Side-chain changes in a minibinder designed against a glyoxalase

The target was a glyoxalase from Actinomycetota, or possibly one domain of it: MENNITETPSMVWPTLIYNDAPAAIKFLKAVGFTAAIVVPNDEDASVIEHCQLRWPEGGGVMLGTAGRDGNEFSQRPTGGGAVYVVTAGPDQAFERAVAAGASVFRQMEGQDYGGRGGTVADAEGNLWSFGDYRGE

The starting design was a 93-residue minibinder: MSLFEELKKELKRAKEIQERFAKTSKFSEEDVKFAEEMLKKMEEYIESDEADKNDKKKLDIMFSLNAAVNQILDNAKGDEFFNEKLYRKLFKR

Predicted structure:
């Protein structure tokens, strides 16, 4: 009988555009994301054509460099994103994010409905929330 | 047991290491050794007859192993680690 350990594919992928995508990838790795795919531009490695980061407990995000010629998706405004990451270690993820240079948007705190949550802003203004409330 | 099946078995341990990191923010020296061993085995796999770019299930497992190994080694050795050779052999030409 085959091993039942399989990856559950993510069905929803927040997609973000960054002016400095390499710095964003470095920040998100420090938070706890893992790089699954990183495709730099052949002529300029600081331009990221496509990146997929996975959260080890499930899910992931996509990102690329803002303002790329011939890519109208990359022309969208930066900094308006908000992502909620469900994790068994919300305090630790929050602390890793602050140590990596994020600003505190909302301090880690207990919730009336149980669990803990907090939010940071990354260098380009995207909001990253960490909590152990899994939704309904 | 095939090389792929050996790698597949190690996915559980890779996930346990990542879950511990979520709660501790740390990888141990043993975790780094595990990641280095997995890197070698995955490189052996991509050079073997078993590697199959068209098998979605195998690719998903290799994706997950590669992501875990990259996380551990990037954390331990600096933020520039990404196994591009493995990526190109399995996911791109």
């Amino acid at each position: 009988m085959e091993n039942n350990i399989t990856e559950t594919p993510s069905m929803v992928w927040p997609t973000l555009i960054y002016n400095d995508a390499p710095a964003a990838i470095k920040f998100l790795k420090a938070v706890g994301f893992t790089a699954a795919i990183v495709v730099p531009n052949d002529e300029d490695a600081s331009v990221i054509e496509h990146c997929q980061l996975r959260w080890p407990e499930g899910g992931g995000v996509m990102l690329g460099t803002a303002g790329r010629d011939g890519n109208e998706f990359s022309q969208r405004p930066t900094g308006g994103g908000a992502v909620y990451v469900v994790t068994a270690g919300p305090d630790q993820a929050f602390e890793r994010a602050v140590a990596a240079g994020a600003s505190v948007f909302r301090q880690m705190e207990g919730q009336d409905y149980g669990g803990r949550g907090g939010t940071v802003a990354d260098a380009e203004g995207n909001l990253w929330s960490f909590g152990d409330y899994r939704g309904e | 047991m095939s090389l792929f099946e050996e790698l597949k078995k190690e996915l559980k341990r890779a996930k346990e290491i990542q879950e511990r990191f979520a709660k501790t923010s740390k990888f141990s020296e043993e975790d780094v050794k595990f990641a280095e061993e997995m890197l070698k085995k995955m490189e052996e796999y991509i050079e073997s007859d078993e590697a199959d770019k068209n098998d979605k299930k195998k690719l998903d497992i290799m994706f997950s192993l590669n992501a875990a190994v990259n996380q551990i080694l990037d954390n331990a050795k600096g933020d520039e680690f990404f196994n591009e050779k493995l990526y190109r052999k399995l996911f791109k030409r």

All structures and binding outcomes described here were computed, and none rests on an experimental measurement.

Round 1 put serine in place of Phe21, a residue in the binder's first helix whose ring rested against target Arg96. The variant ranked far worse than the starting design and was dropped. It could not be placed reliably on the target. A flat aromatic ring can stack on the guanidinium group of arginine, and serine was probably too small and polar to substitute.

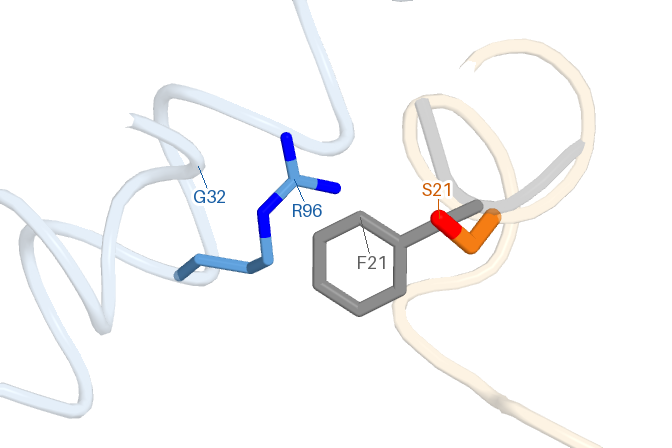
Serine (orange) in place of Phe21 (gray) near target Gly32 and Arg96 (blue), with the variant overlaid on the earlier design's pose. These views use one predicted model apiece and draw its polar contacts as dashes; the discussion ignores those that don't recur across predictions.

Round 2 introduced aspartate in place of Ala67, in the binder's third helix, where alanine only grazed target Thr34 and Ala35. The change was predicted to be beneficial, and this variant became the running best. Asp67 lay against target Arg54 and formed a salt bridge with it. The gain plausibly came from giving a little-used position a negative charge within reach of a positive one.

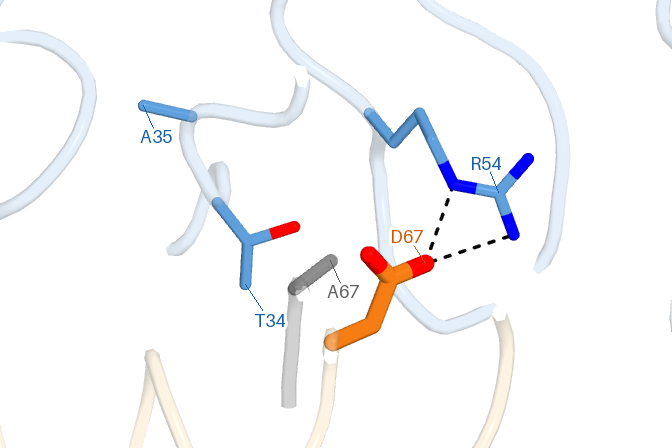
Aspartate in place of Ala67, with target Thr34, Ala35 and Arg54.

In round 3, arginine was tried in place of Gln71, a third-helix residue that leaned on target Thr34. By the model, the variant was far less likely to bind than the running best, and it was discarded. No dependable arrangement of the complex emerged. Arginine may have been too long for the site, or its positive charge unwelcome there.

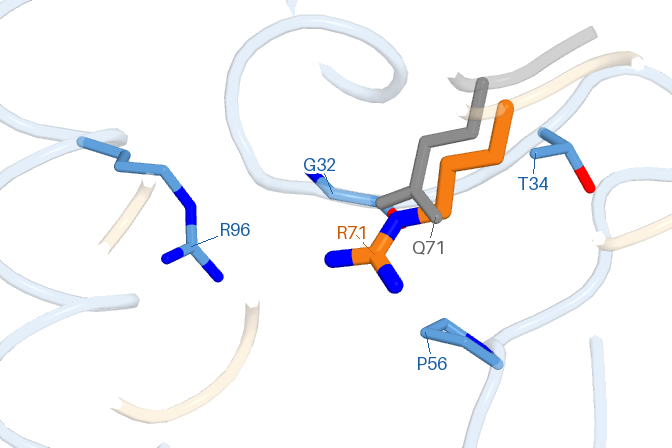
Arginine in place of Gln71, with target Gly32, Thr34, Pro56 and Arg96.

Round 4 placed isoleucine in place of Phe21, the binder's ring against target Arg96. This was expected to hurt greatly, so phenylalanine stayed. The binder's position on the target was again uncertain. Because isoleucine is also hydrophobic, the result suggested that a greasy side chain was not enough and that the ring's shape or reach mattered.

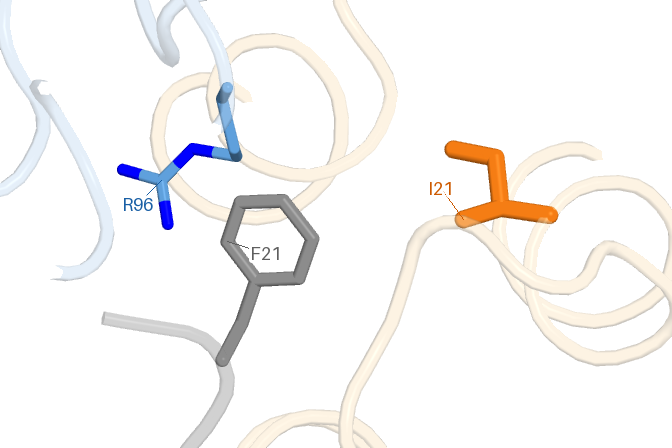
Isoleucine in place of Phe21 near target Arg96, with the variant overlaid on the earlier design's pose.

Round 5 combined leucine in place of Ser64 with valine in place of Tyr87. The serine, in the third helix, had brushed target Thr6, and the tyrosine, in the fourth, had rested on target Ile37. The pair underperformed the running best in silico and was not kept. The binder adopted a different pose, in which Val87 touched target Ile37 and His50 while Leu64 found no consistent partner. Either change could have disturbed the earlier fit.

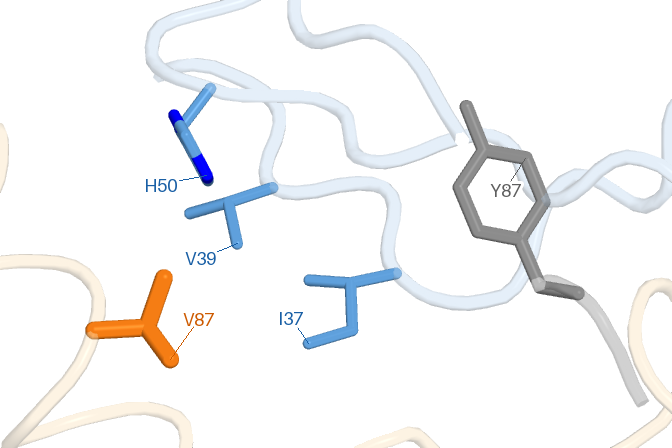
Valine in place of Tyr87 near target Ile37, Val39 and His50, with the old binder overlaid on the new pose.

Round 6 tested histidine in place of Gln71, the binder's contact with target Thr34. The change was predicted to be neutral, and glutamine was retained. His71 still met Thr34 and also reached target Pro56, without evident benefit. Taken with the arginine result, this suggested that the site accepted polar side chains of moderate length and little charge.

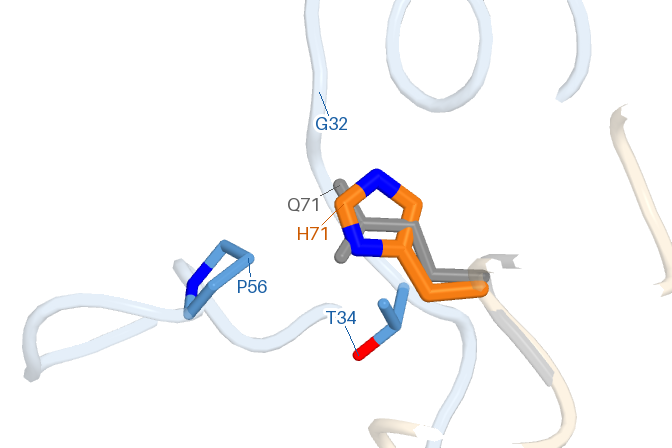
Histidine in place of Gln71, with target Gly32, Thr34 and Pro56.

Round 7 put methionine in place of Gln18, which extended from the first helix to lie against target Pro56. The variant ranked far below the running best and was set aside. The prediction gave no trustworthy placement for it. Methionine is similar in size to glutamine, so the polar amide may have mattered, although the contact with proline did not explain so large a loss.

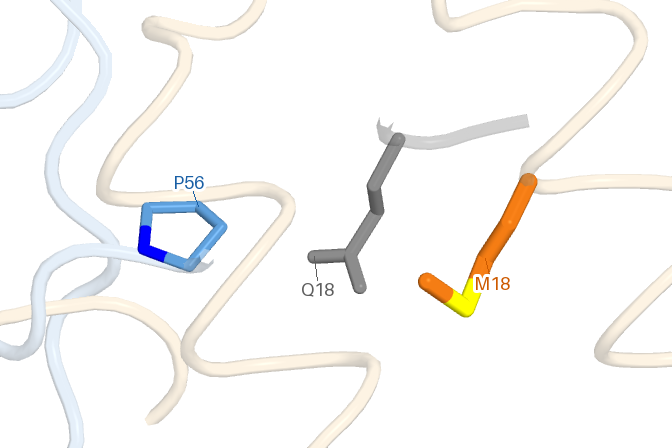
Methionine in place of Gln18 near target Pro56, with the variant overlaid on the earlier design's pose.

Round 8 paired aspartate in place of Ser64 with alanine in place of Asp67. The serine had lightly touched target Thr6, whereas Asp67 had held the salt bridge to target Arg54. Together the changes were expected to hurt, and neither was carried forward. Asp64 took over the bridge to Arg54, and Ala67 only skimmed target Thr34. Elsewhere, binder Lys15 lost its hydrogen bond to the backbone of target Pro56, and binder Asp79 came away from target Lys26. Moving the charge by about one helical turn apparently preserved the ion pair at some cost to the surrounding fit.

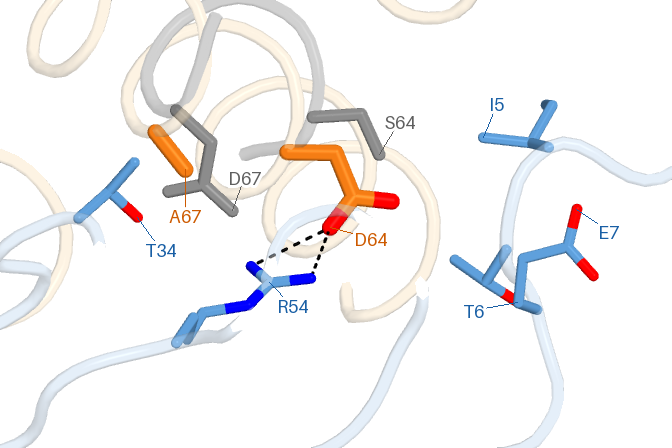
Aspartate in place of Ser64 and alanine in place of Asp67, with target Ile5, Thr6, Glu7, Thr34 and Arg54.

In round 9, aspartate stood in place of Lys56, a third-helix residue in marginal contact with target Pro9. The change was predicted to be strongly deleterious and was rejected. No well-defined complex was obtained. So faint a contact did not account for the result; the charge reversal may have affected the binder's own structure or its longer-range attraction to the target.

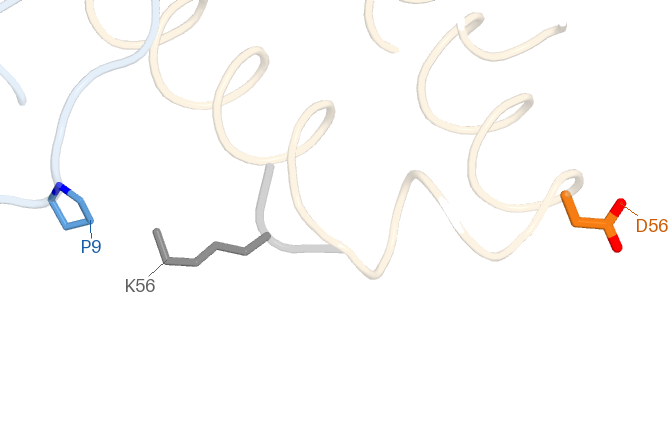
Aspartate in place of Lys56 near target Pro9, with the variant overlaid on the earlier design's pose.

Round 10 introduced leucine in place of Ala22, in the first helix, where alanine made only glancing contact with target Glu57, Thr87, Gly89, Gln92 and Arg96. The variant outperformed the running best in silico and replaced it. Leu22 settled against target Trp55, Pro56 and Glu57, and its backbone formed a hydrogen bond to target Arg96. Binder Asp67 gained contact with target Thr34, while binder Asp74 stopped packing against target Lys29 but remained salt-bridged to it. Leucine probably filled a partly hydrophobic hollow that alanine had left vacant.

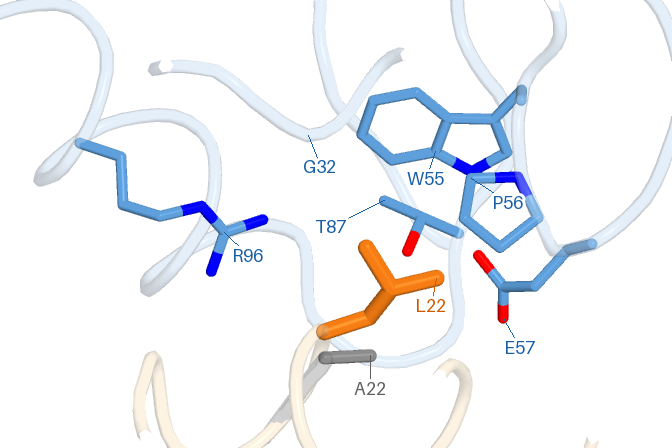
Leucine in place of Ala22, with target Gly32, Trp55, Pro56, Glu57, Thr87 and Arg96.

Round 11 brought tyrosine in place of Phe21, which lay on target Arg96, and threonine in place of Asp74, the third-helix salt-bridge partner of target Lys29. The variant ranked about level with the running best and was not adopted. Tyr21 kept the contact with Arg96, Thr74 scarcely reached Lys29, and binder Lys15 gained close contact with target Glu7. This was consistent with a need for an aromatic ring at position 21 and a dispensable bridge at 74, although the two changes could have offset each other.

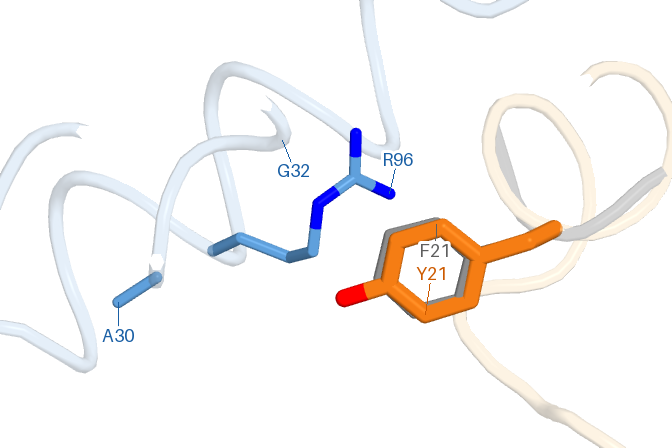
Tyrosine in place of Phe21, with target Ala30, Gly32 and Arg96.

Round 12 tested aspartate in place of Ser64 by itself; the serine by then had no persistent contact with the target. The model made this variant far less likely to bind, and the running best stood. Its placement was too uncertain for contacts to be assigned. One possible cause was repulsion from binder Asp67, a turn away, or from nearby target Glu7.

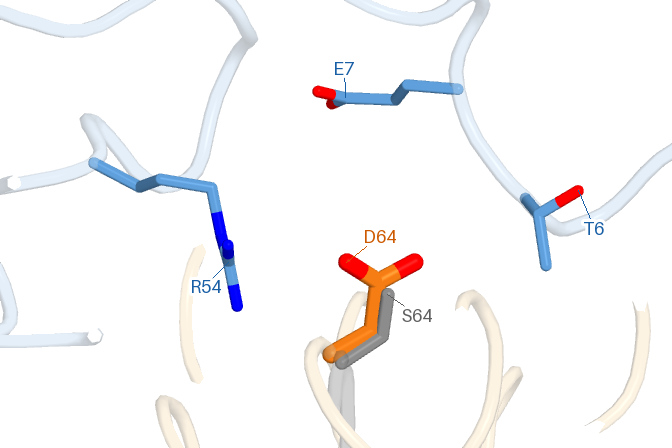
Aspartate in place of Ser64 near target Thr6, Glu7 and Arg54, with the variant overlaid on the earlier design's pose.

Round 13 put glycine in place of Ser25, a binder loop residue that sat against target Arg96 and hydrogen-bonded to it. The change was predicted to be deleterious, so serine was kept. Gly25 hardly met Arg96, and binder Phe21 lost its contact with that arginine too. Farther away, binder Leu11 left target Ile5, and binder Asp67 traded its salt bridge with target Arg54 for a hydrogen bond to target Thr34. Removing the hydroxyl and making the loop more flexible probably loosened an anchor that helped position the rest of the interface.

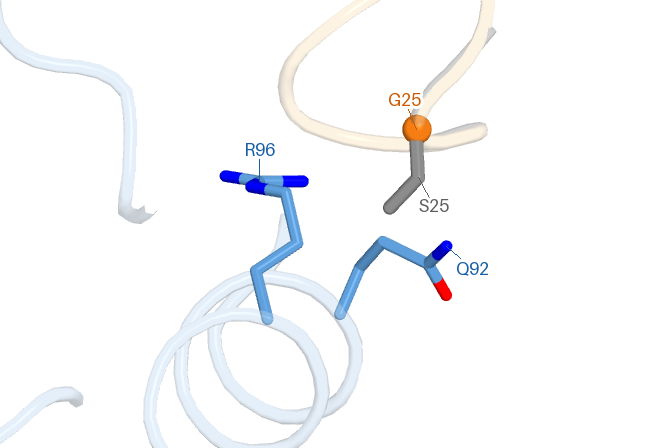
Glycine in place of Ser25, with target Gln92 and Arg96.

In round 14, tyrosine was tried in place of Leu22, which nestled against target Trp55, Pro56 and Glu57 and bonded through its backbone to target Arg96. The variant underperformed in silico by a wide margin and was dropped. Tyr22 still touched Trp55, Pro56 and Glu57, and it added packing and a hydrogen bond at the backbone of target Gly32, but the bond to Arg96 disappeared. The larger ring may have kept the helix from seating properly, a cost that the added contacts did not repay.

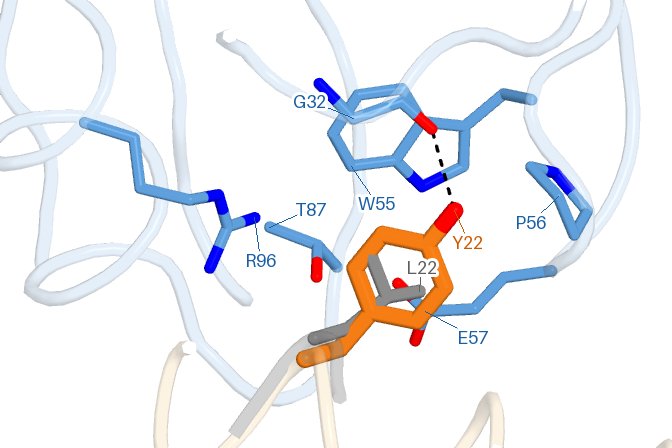
Tyrosine in place of Leu22, with target Gly32, Trp55, Pro56, Glu57, Thr87 and Arg96.

Round 15 introduced leucine in place of Phe63, a third-helix residue then only in light contact with target Arg54. This was expected neither to help nor to hurt, and phenylalanine remained. Leu63 pressed more closely against Arg54. The position seemed to accept either an aromatic or an aliphatic hydrophobic side chain.

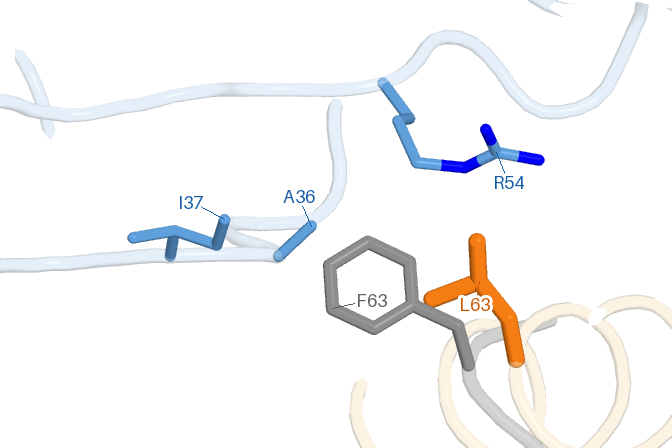
Leucine in place of Phe63, with target Ala36, Ile37 and Arg54.

Round 16 put arginine in place of Leu22, the binder residue lying on target Trp55, Pro56 and Glu57 with a backbone hydrogen bond to target Arg96. The variant ranked far worse than the running best, and leucine was retained. Arg22 formed a salt bridge with Glu57 but gave up leucine's other partners, and the binder shifted. Binder Lys23 gained a hydrogen bond to the backbone of target Ala88, and binder Asp74 moved against target Lys29. However, binder Leu11 parted from target Ile5, while target Pro56 lost its hydrogen bond with binder Lys15 and its packing with binder Gln18. A charge pair appeared to be a poor substitute for a snug hydrophobic fit.

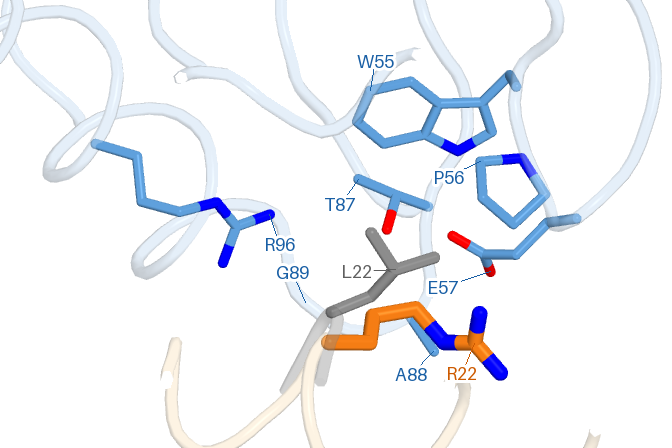
Arginine in place of Leu22, with target Trp55, Pro56, Glu57, Thr87, Ala88, Gly89 and Arg96.

Round 17 combined tyrosine in place of Lys12, in the first helix, with aspartate in place of Ser64. Neither old residue made lasting contact with the target in the running best. The pair was predicted to be beneficial, and both changes were kept. Tyr12 lay against target Ile5, as did binder Lys8. Asp64 formed a salt bridge with target Arg54, while binder Asp67 gave up its own bridge and hydrogen-bonded to target Thr34. There were apparent costs as well: Asp64 sat near the like charge of target Glu7, binder Lys15 approached Arg54 and lost its bond to the backbone of target Pro56, and binder Tyr87 left target Ile37.

Since Asp64 alone had ranked far worse on the same background, Tyr12 made the difference between those two variants, perhaps by securing the first helix on target Ile5. Tyr12 was never tested alone, so it remained unknown whether Asp64 contributed or was merely tolerated.

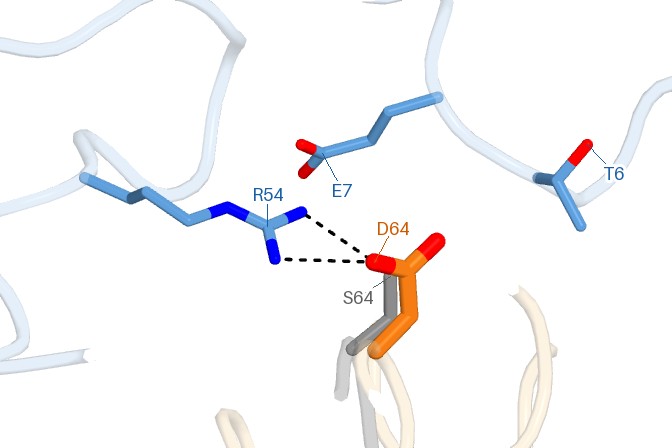
Aspartate in place of Ser64, with target Thr6, Glu7 and Arg54.

The best design overall came from round 17 and differed from the start by Tyr12, Leu22, Asp64 and Asp67. It ranked far better than the starting design, and its interface was predicted with confidence.

Its sequence was: MSLFEELKKELYRAKEIQERFLKTSKFSEEDVKFAEEMLKKMEEYIESDEADKNDKKKLDIMFDLNDAVNQILDNAKGDEFFNEKLYRKLFKR

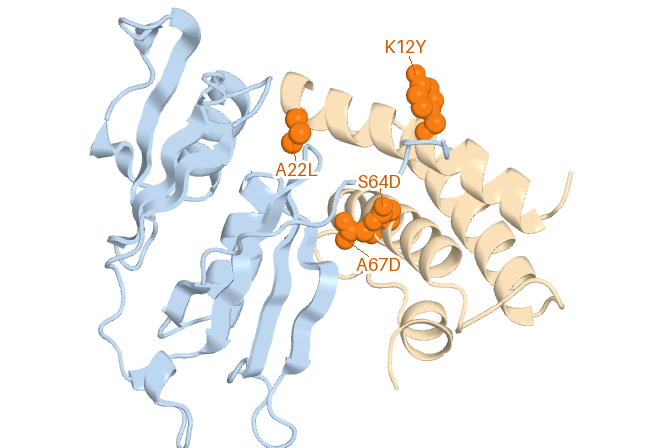
The whole final complex, with the target in pale blue, the binder in pale orange and the side chains that differ from the start as orange spheres.

Overall, the predictions favored a binder whose first helix covered target Ile5 at one end and met target Arg96 at the other. Ile5 was covered by binder Lys8, Leu11 and Tyr12, and binder Lys15 paired with target Glu7. The target patch from Trp55 to Glu57 was best served by glutamine at binder position 18 and a medium-sized hydrophobic side chain, leucine, at 22. Target Arg96 favored an aromatic ring at binder position 21 and a hydrogen-bonding serine at 25. On the third helix, the predictions favored an aspartate within reach of target Arg54, supplied by position 67 or, in the presence of Tyr12 and Asp67, by 64. Phenylalanine or leucine suited binder position 63, and glutamine or histidine suited 71, beside target Thr34.

The predictions argued against serine or isoleucine at binder position 21, tyrosine or arginine at 22, methionine at 18, glycine at 25, aspartate at 56 and arginine at 71. They also disfavored aspartate at 64 without Tyr12, and leucine at 64 combined with valine at 87. A new salt bridge or hydrogen bond was not enough by itself, and its predicted value seemed to depend on how the rest of the interface settled around it.